# Editing a minibinder against a Nocardia DUF4254 protein

An arginine stands among the leucines, alanines and aromatic rings of a largely helical site on the target, a DUF4254 domain-containing protein from Nocardia. The binder is an 84-residue minibinder that meets this site mainly through its second helix.

Target sequence: MNNTCPDPYPLPGKDLLLAACRGMPMLDPTHPMLDAAAELAKVHETREVTATCDGVKLALRRMELIRVIDEWIAQVAPPPFPAATLHTETVGQIVDRLAQLTNQTFIALAHAPADLYQDSWARLWDLASGYQDLIDELHNRTRRLPSTFLDLW

Starting binder: MTIQEYLQLFKKRYNEIVEESEDNKSELRELLADLLFYARFMLGDKYSNLRDELLEYIEKLFEDPNFEFTDEDADEIIEMANSS

A model of the two together, with the target as the first chain:
Amino acid sequence: MNNTCPDPYPLPGKDLLLAACRGMPMLDPTHPMLDAAAELAKVHETREVTATCDGVKLALRRMELIRVIDEWIAQVAPPPFPAATLHTETVGQIVDRLAQLTNQTFIALAHAPADLYQDSWARLWDLASGYQDLIDELHNRTRRLPSTFLDLW
Amino acid sequence: MTIQEYLQLFKKRYNEIVEESEDNKSELRELLADLLFYARFMLGDKYSNLRDELLEYIEKLFEDPNFEFTDEDADEIIEMANSS
Repeated sequence: MNNTCPDPYPLPGKDLLLAACRGMPMLDPTHPMLDAAAELAKVHETREVTATCDGVKLALRRMELIRVIDEWIAQVAPPPFPAATLHTETVGQIVDRLAQLTNQTFIALAHAPADLYQDSWARLWDLASGYQDLIDELHNRTRRLPSTFLDLW
Repeated sequence: MTIQEYLQLFKKRYNEIVEESEDNKSELRELLADLLFYARFMLGDKYSNLRDELLEYIEKLFEDPNFEFTDEDADEIIEMANSS
């Protein structure tokens, strides 16, 4: 058997994704999904401090970043087995919620009392764990993703 | 980025915060929160003592108006992160 290296996960794990959402210095910022996640986090950060007059621009950018993630996933994820279970959201939609919750949890940790940030942290961790389960099942071809809006047209 | 490189950025940012303002508790809480996320996301489960200490400092900065975060506190955090 000629196997020169173990198969790496093609999709970022939850810890790396969350680090990107916090804008942490990454070793390789050229990863398309991590770059989009970091920008999504900046979009959510901007929404928290911006007057509503810019809200349409931010919503459009948010939707574009979700599309970028979903297109990248479609290129790299292995095709699902015929019996794979249908998931309820796309990866881009989940990353968008992770970016939002990461920003909300940081704000709560920095500016709110313990009971508020503990609740926010728990919700962030639950979603991050669900993301990790999803990417593991995408890698194992036992989960398939729902159609995107663009796929319907 | 290694933990050593991140801790150098942490100390540099701490020094900037202290030099820019005497009223800096919010910026210090944000700095500590960033390190807490770094410790949680990049350093794994063996750094639980560091994460617990960071949370205690964050809560003191919020709850105790007389608490002063000092250079010695910053150095203790760096030493704890290095000792894991």

Every structure and outcome here is a computer prediction, with no laboratory measurement behind it. Each design makes one edit to the binder and is compared with the template, meaning the best design so far.

## Design 1: E30M

Binder Glu30, in helix 2, lies against target Phe106 and His111 and hydrogen bonds to the histidine. With methionine here, predicted affinity decreases. The model cannot place the binder confidently, so the new contacts are unknown. Losing the carboxylate beside His111 may be the cause.

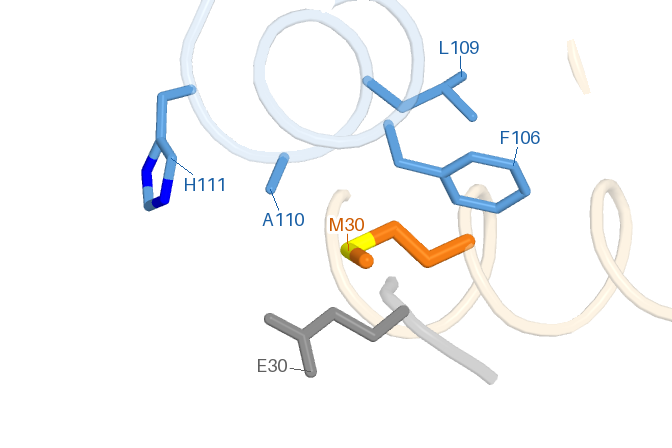
E30M near target Phe106, Leu109, Ala110 and His111, with the old side chain gray, the new one orange and target residues blue. In every panel, a dashed line is a polar contact in that particular model; the text follows the consensus of the predictions, so the two can differ.

## Design 2: R40T

Binder Arg40, further along helix 2, rests on target Trp121 and Trp125. Shortening it to threonine increases predicted affinity, and this design becomes the template. Thr40 touches the same tryptophans, while binder Ile58 replaces Leu55 against target Tyr117. The contacts do not clearly explain the gain, though a compact, uncharged side chain may settle more easily here.

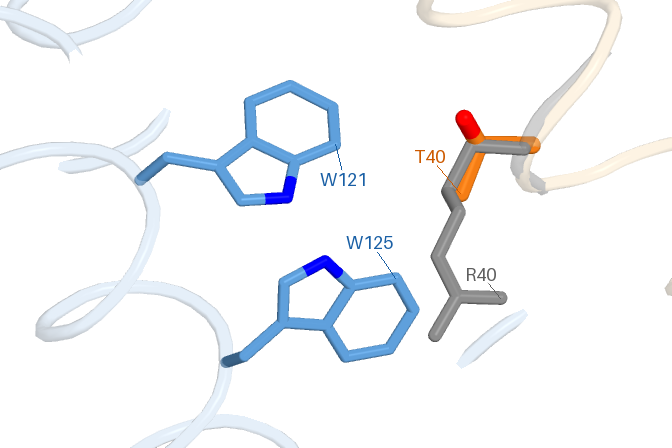
R40T beside target Trp121 and Trp125.

## Design 3: L36I

Binder Leu36, also in helix 2, contacts target Leu109 and Trp121. Its isomer isoleucine leaves predicted affinity about the same, so the template stays. Ile36 only grazes those residues, but small changes elsewhere may compensate, including a hydrogen bond from binder Glu59 to target Tyr117.

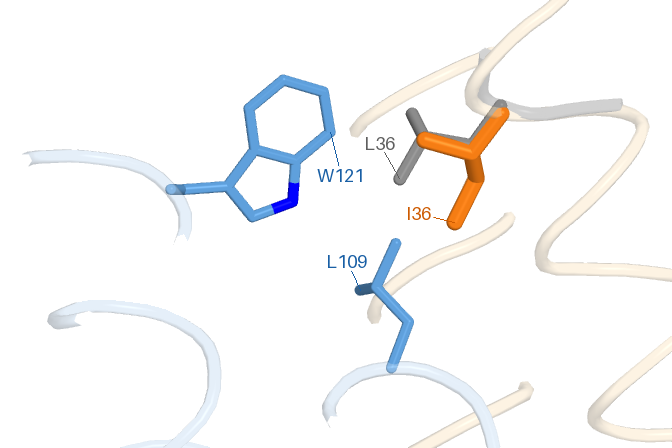
L36I beside target Leu109 and Trp121.

## Design 4: R29E

Binder Arg29 sits early in helix 2, against target Ala110. Reversing its charge with glutamate is predicted to destabilize the complex severely, and no reliable binding geometry emerges. In the starting design, this arginine donates hydrogen bonds to the target backbone around Ala110. Exposed carbonyl oxygens there would plausibly welcome a positive group and repel a negative one.

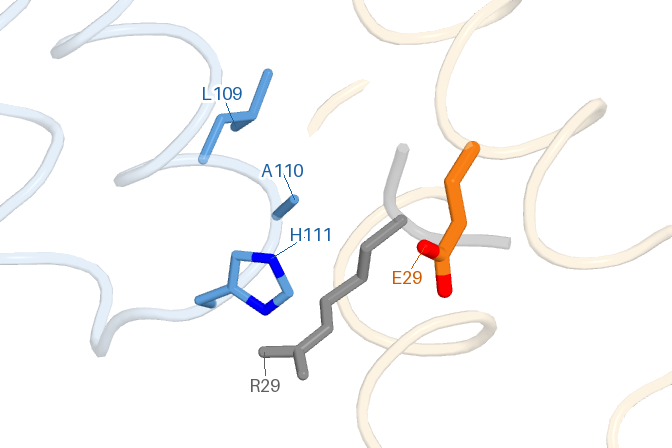
R29E near target Leu109, Ala110 and His111.

## Design 5: E59K

Binder Glu59, in helix 3, only brushes target Ala114 and Tyr117. Swapping it for lysine makes no real difference by the score, and the edit is dropped. Lys59 remains in faint contact with Tyr117. Charge probably matters little for a side chain so loosely engaged.

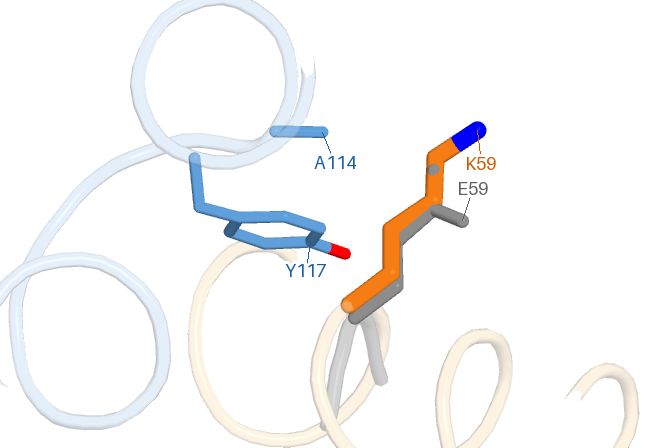
E59K near target Ala114 and Tyr117.

## Design 6: D34Q

Binder Asp34, in the middle of helix 2, forms a salt bridge with target Arg22 and touches target Phe106. Glutamine is superior by the score and joins R40T in the template.

Gln34 gives up the salt bridge but hydrogen bonds to both the side chain and the backbone of Arg22. An amide can donate as well as accept hydrogen bonds, and glutamine reaches further than aspartate. That closer polar fit appears to be worth more than the charge pair.

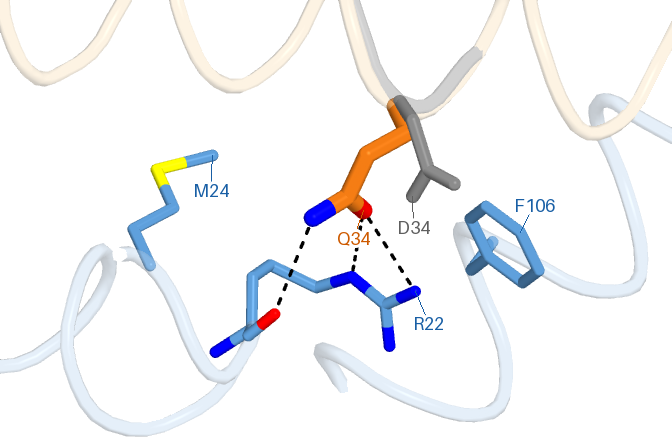
D34Q with target Arg22, Met24 and Phe106.

## Design 7: L36K

Binder Leu36, which lies against target Leu109 and Trp121, now becomes lysine. Predicted affinity is far lower. Lys36 contacts target Leu109 and Tyr117 and hydrogen bonds to the Leu109 backbone, but the binder moves on the target. Binder Arg29 loses its own bond to that backbone, and binder Ser26 loses one to target His111. A positive charge among these nonpolar side chains is probably costly, despite the new bond.

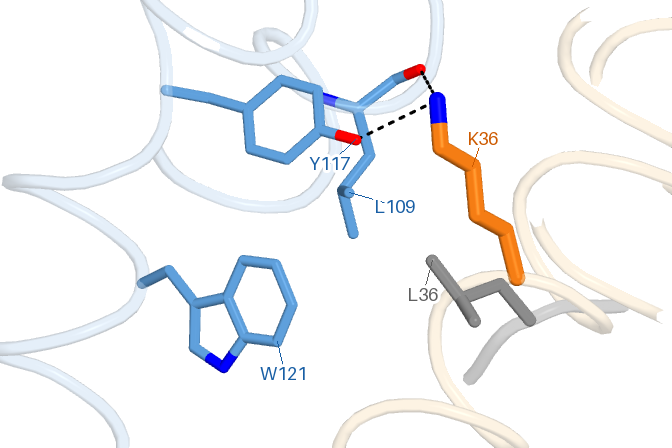
L36K among target Leu109, Tyr117 and Trp121.

## Design 8: Q34R

Binder Gln34 holds target Arg22 through side-chain and backbone hydrogen bonds. An arginine in its place is expected to hurt badly. Arg34 touches target Phe106, and the bonds to Arg22 are gone. Bringing two positive side chains together likely adds to the penalty.

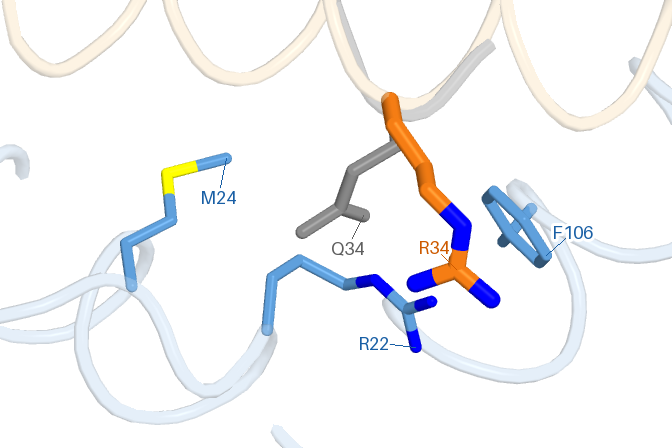
Q34R with target Arg22, Met24 and Phe106.

## Design 9: E30L

In the current template, binder Glu30 leans on target Phe106 and Ala110. Replacing it with leucine sharply decreases predicted affinity. Leu30 keeps those neighbors, although the nearby hydrogen bond from binder Ser26 to target His111 disappears. Together with the methionine result, this suggests that the spot needs polar character, however hydrophobic its immediate contacts look.

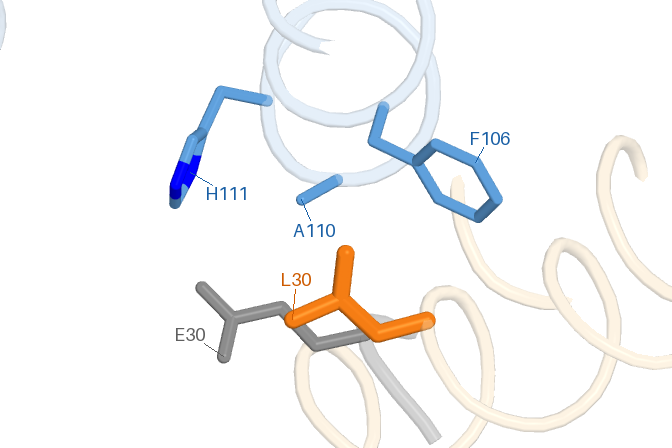
E30L beside target Phe106, Ala110 and His111.

## Design 10: Q34F

Here phenylalanine replaces binder Gln34, the hydrogen-bonding partner of target Arg22. The design is greatly inferior by the score. Phe34 settles against target Met24 and Phe106, but its ring cannot reproduce the amide's bonds. The added nonpolar contact seems a poor exchange for them.

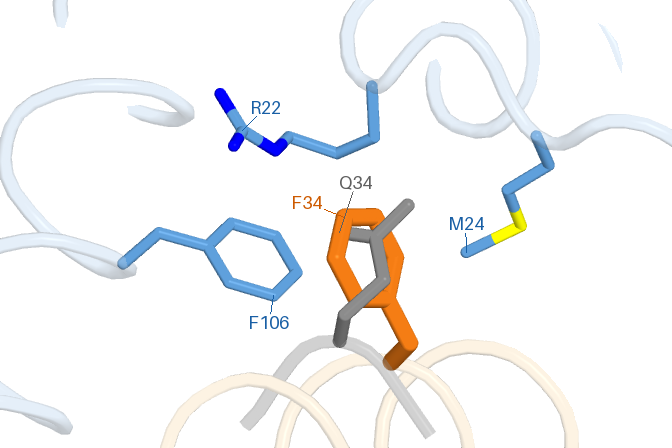
Q34F with target Arg22, Met24 and Phe106.

## Design 11: L36Y

Tyrosine takes the place of binder Leu36, next to target Leu109 and Trp121. The edit is predicted to stabilize the complex and is carried forward with R40T and D34Q.

Tyr36 keeps the contact with Leu109 and adds a hydrogen bond to target Tyr117. Elsewhere, binder Met42 meets target Leu16, while binder Ser26 and Arg29 lose hydrogen bonds. Tyrosine may suit this position because it offers both a hydrophobic ring and a polar tip without introducing charge.

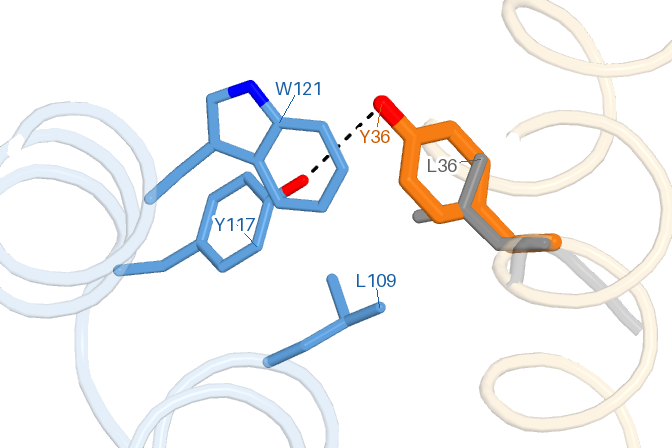
L36Y among target Leu109, Tyr117 and Trp121.

## Design 12: A33D

Binder Ala33, in helix 2, tucks against target Phe106 and Leu109. With aspartate, predicted affinity decreases drastically, and the model finds no trustworthy arrangement of the complex. A larger, charged side chain probably crowds this nonpolar patch, where it would have to shed water without gaining a partner.

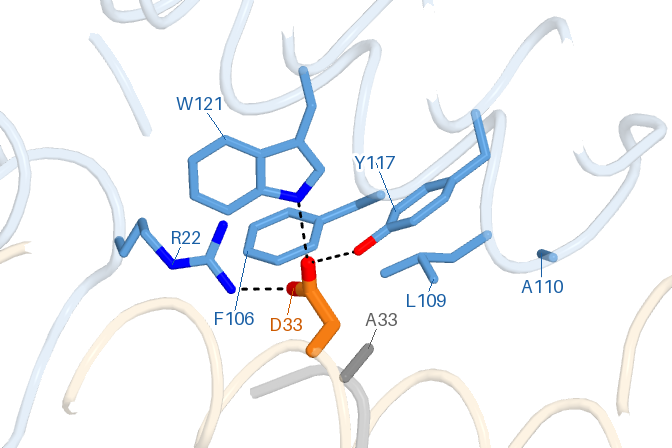
A33D with target Arg22, Phe106, Leu109, Ala110, Tyr117 and Trp121.

## Design 13: F62Y

Binder Phe62, in helix 3, covers target His111, Ala112 and Pro113. Adding a hydroxyl to make tyrosine leaves predicted affinity essentially unchanged, and the template keeps phenylalanine. Tyr62 covers the same stretch, and its hydroxyl apparently finds no partner on the target.

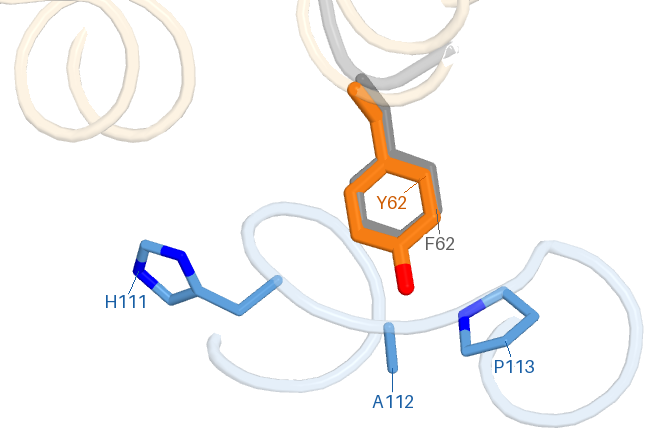
F62Y against target His111, Ala112 and Pro113.

## Design 14: Y36R

Binder Tyr36 touches target Leu109 and hydrogen bonds to target Tyr117. Arginine here is predicted to destabilize the complex greatly. The binder's placement becomes too uncertain for its contacts to be read. Lysine also fares poorly at this position, whereas leucine, isoleucine and tyrosine are accommodated, which points to positive charge as the problem.

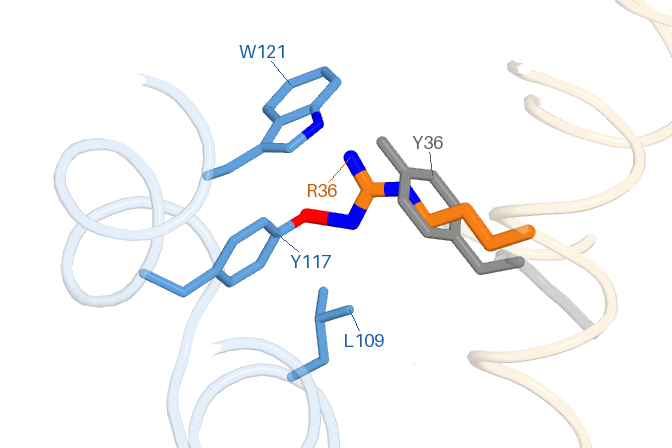
Y36R among target Leu109, Tyr117 and Trp121.

## Design 15: F37W

Binder Phe37, at the center of the interface in helix 2, is surrounded by target Arg22, Thr105, Phe106, Leu109 and Trp121. Enlarging it to tryptophan gives lower predicted affinity.

Trp37 loses Leu109 but reaches target Met24, Thr102 and Leu124, and it hydrogen bonds to the backbone of target Leu18. The longer contact list does not explain the outcome. One possibility is that the larger ring strains a pocket that phenylalanine already fills.

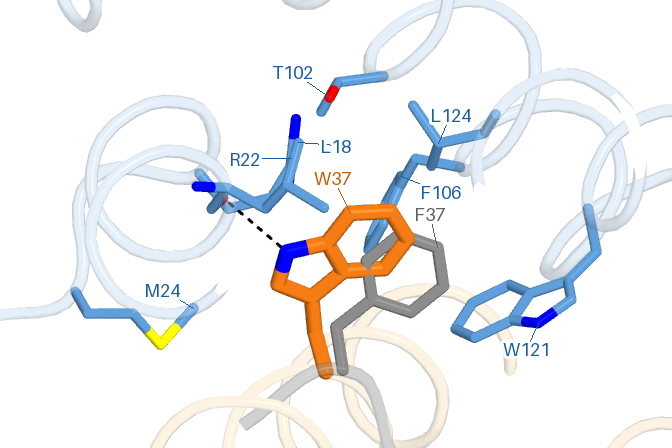
F37W among target Leu18, Arg22, Met24, Thr102, Phe106, Trp121 and Leu124.

## Design 16: F37E

Binder Phe37, in its pocket between target Arg22, Phe106 and Trp121, now becomes glutamate. This design is inferior by the score, and by a wide margin. Glu37 forms a salt bridge with Arg22 and still touches Phe106, but it loses Trp121 along with target Thr105 and Leu109. Binder Gln34 also loses its bonds to Arg22. The salt bridge likely cannot repay both an underfilled pocket and a displaced partner.

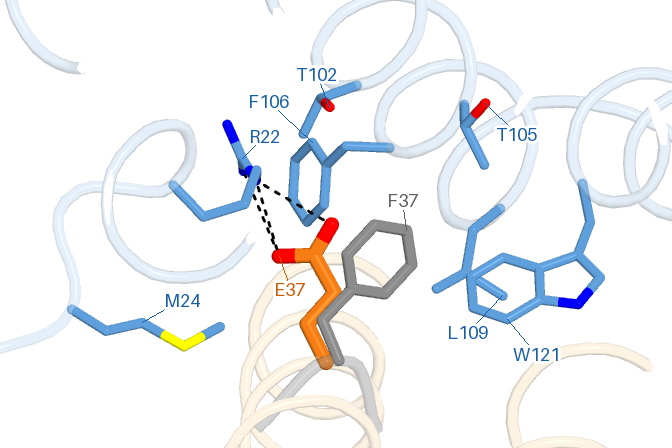
F37E among target Arg22, Met24, Thr102, Thr105, Phe106, Leu109 and Trp121.

## Design 17: Y38F

Binder Tyr38, in helix 2, rests on target Met24. Removing its hydroxyl to give phenylalanine is expected neither to help nor to hurt, so tyrosine stays. Phe38 makes the same contact, suggesting that the ring does the work.

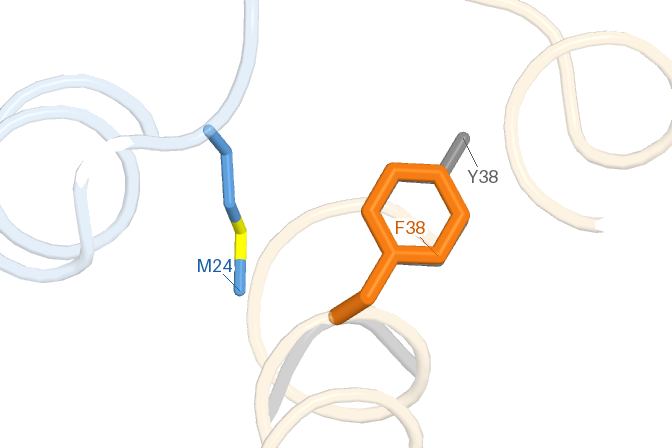
Y38F against target Met24.

## Design 18: E30Q

In this template, binder Glu30 contacts target Phe106 and His111 and hydrogen bonds to the histidine. Predicted affinity is lower with glutamine, its neutral counterpart. Gln30 keeps both neighbors but loses the bond. Since methionine and leucine also fall short, the carboxylate itself probably matters, beyond shape or general polarity.

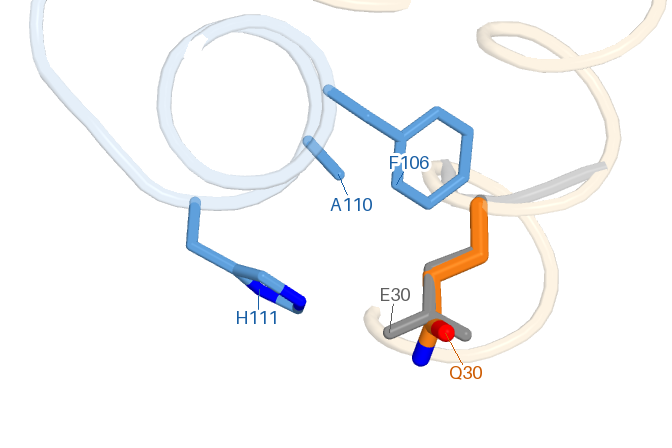
E30Q beside target Phe106, Ala110 and His111.

## Design 19: F62L

Leucine replaces binder Phe62, whose ring spans target His111, Ala112 and Pro113. Predicted affinity holds roughly steady, and the template is unchanged. Leu62 touches only His111, while binder Arg29 gains a hydrogen bond to that histidine. An aromatic ring seems dispensable here.

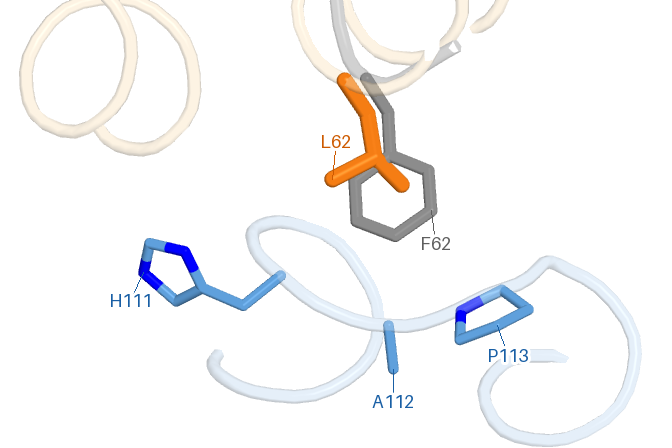
F62L near target His111, Ala112 and Pro113.

## The resulting binder

The best design overall is Design 11, which carries D34Q + L36Y + R40T. It is far superior to the starting binder by the score, and its interface is predicted with confidence.

Final binder: MTIQEYLQLFKKRYNEIVEESEDNKSELRELLAQLYFYATFMLGDKYSNLRDELLEYIEKLFEDPNFEFTDEDADEIIEMANSS

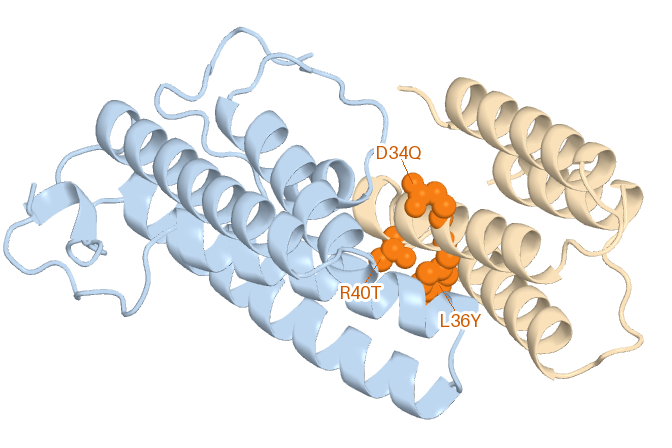
The whole final complex, with the target pale blue, the binder pale orange and the side chains that differ from the start as orange spheres.

## What this target wants from a binder

The predictions favor a helix with a close-fitting hydrophobic center. Binder Phe37 fills the pocket between target Arg22, Phe106 and Trp121, where tryptophan does worse and glutamate far worse. Small, nonpolar binder Ala33 suits target Phe106 and Leu109. At binder position 36, the favored residue is tyrosine, which covers target Leu109 and hydrogen bonds to target Tyr117. Threonine is preferred to arginine at binder position 40, beside target Trp121.

Around that center, they favor specific polar groups on the binder: arginine at 29 for the target backbone near Ala110, glutamate at 30 for target His111, and glutamine at 34 for target Arg22. Binder positions 38, 59 and 62 tolerate the replacements tried, without gain. Binder Phe41 and Met42 extend the modelled interface to target Leu16, Leu18 and Ala19, but their preferences are untested.

The edits to avoid, by these predictions, put negative charge at binder positions 29, 33 or 37, put positive charge at 34 or 36, or trade the polar groups at 30 and 34 for hydrophobic bulk. An extra contact or salt bridge is not expected to help if it displaces an interaction that already fits.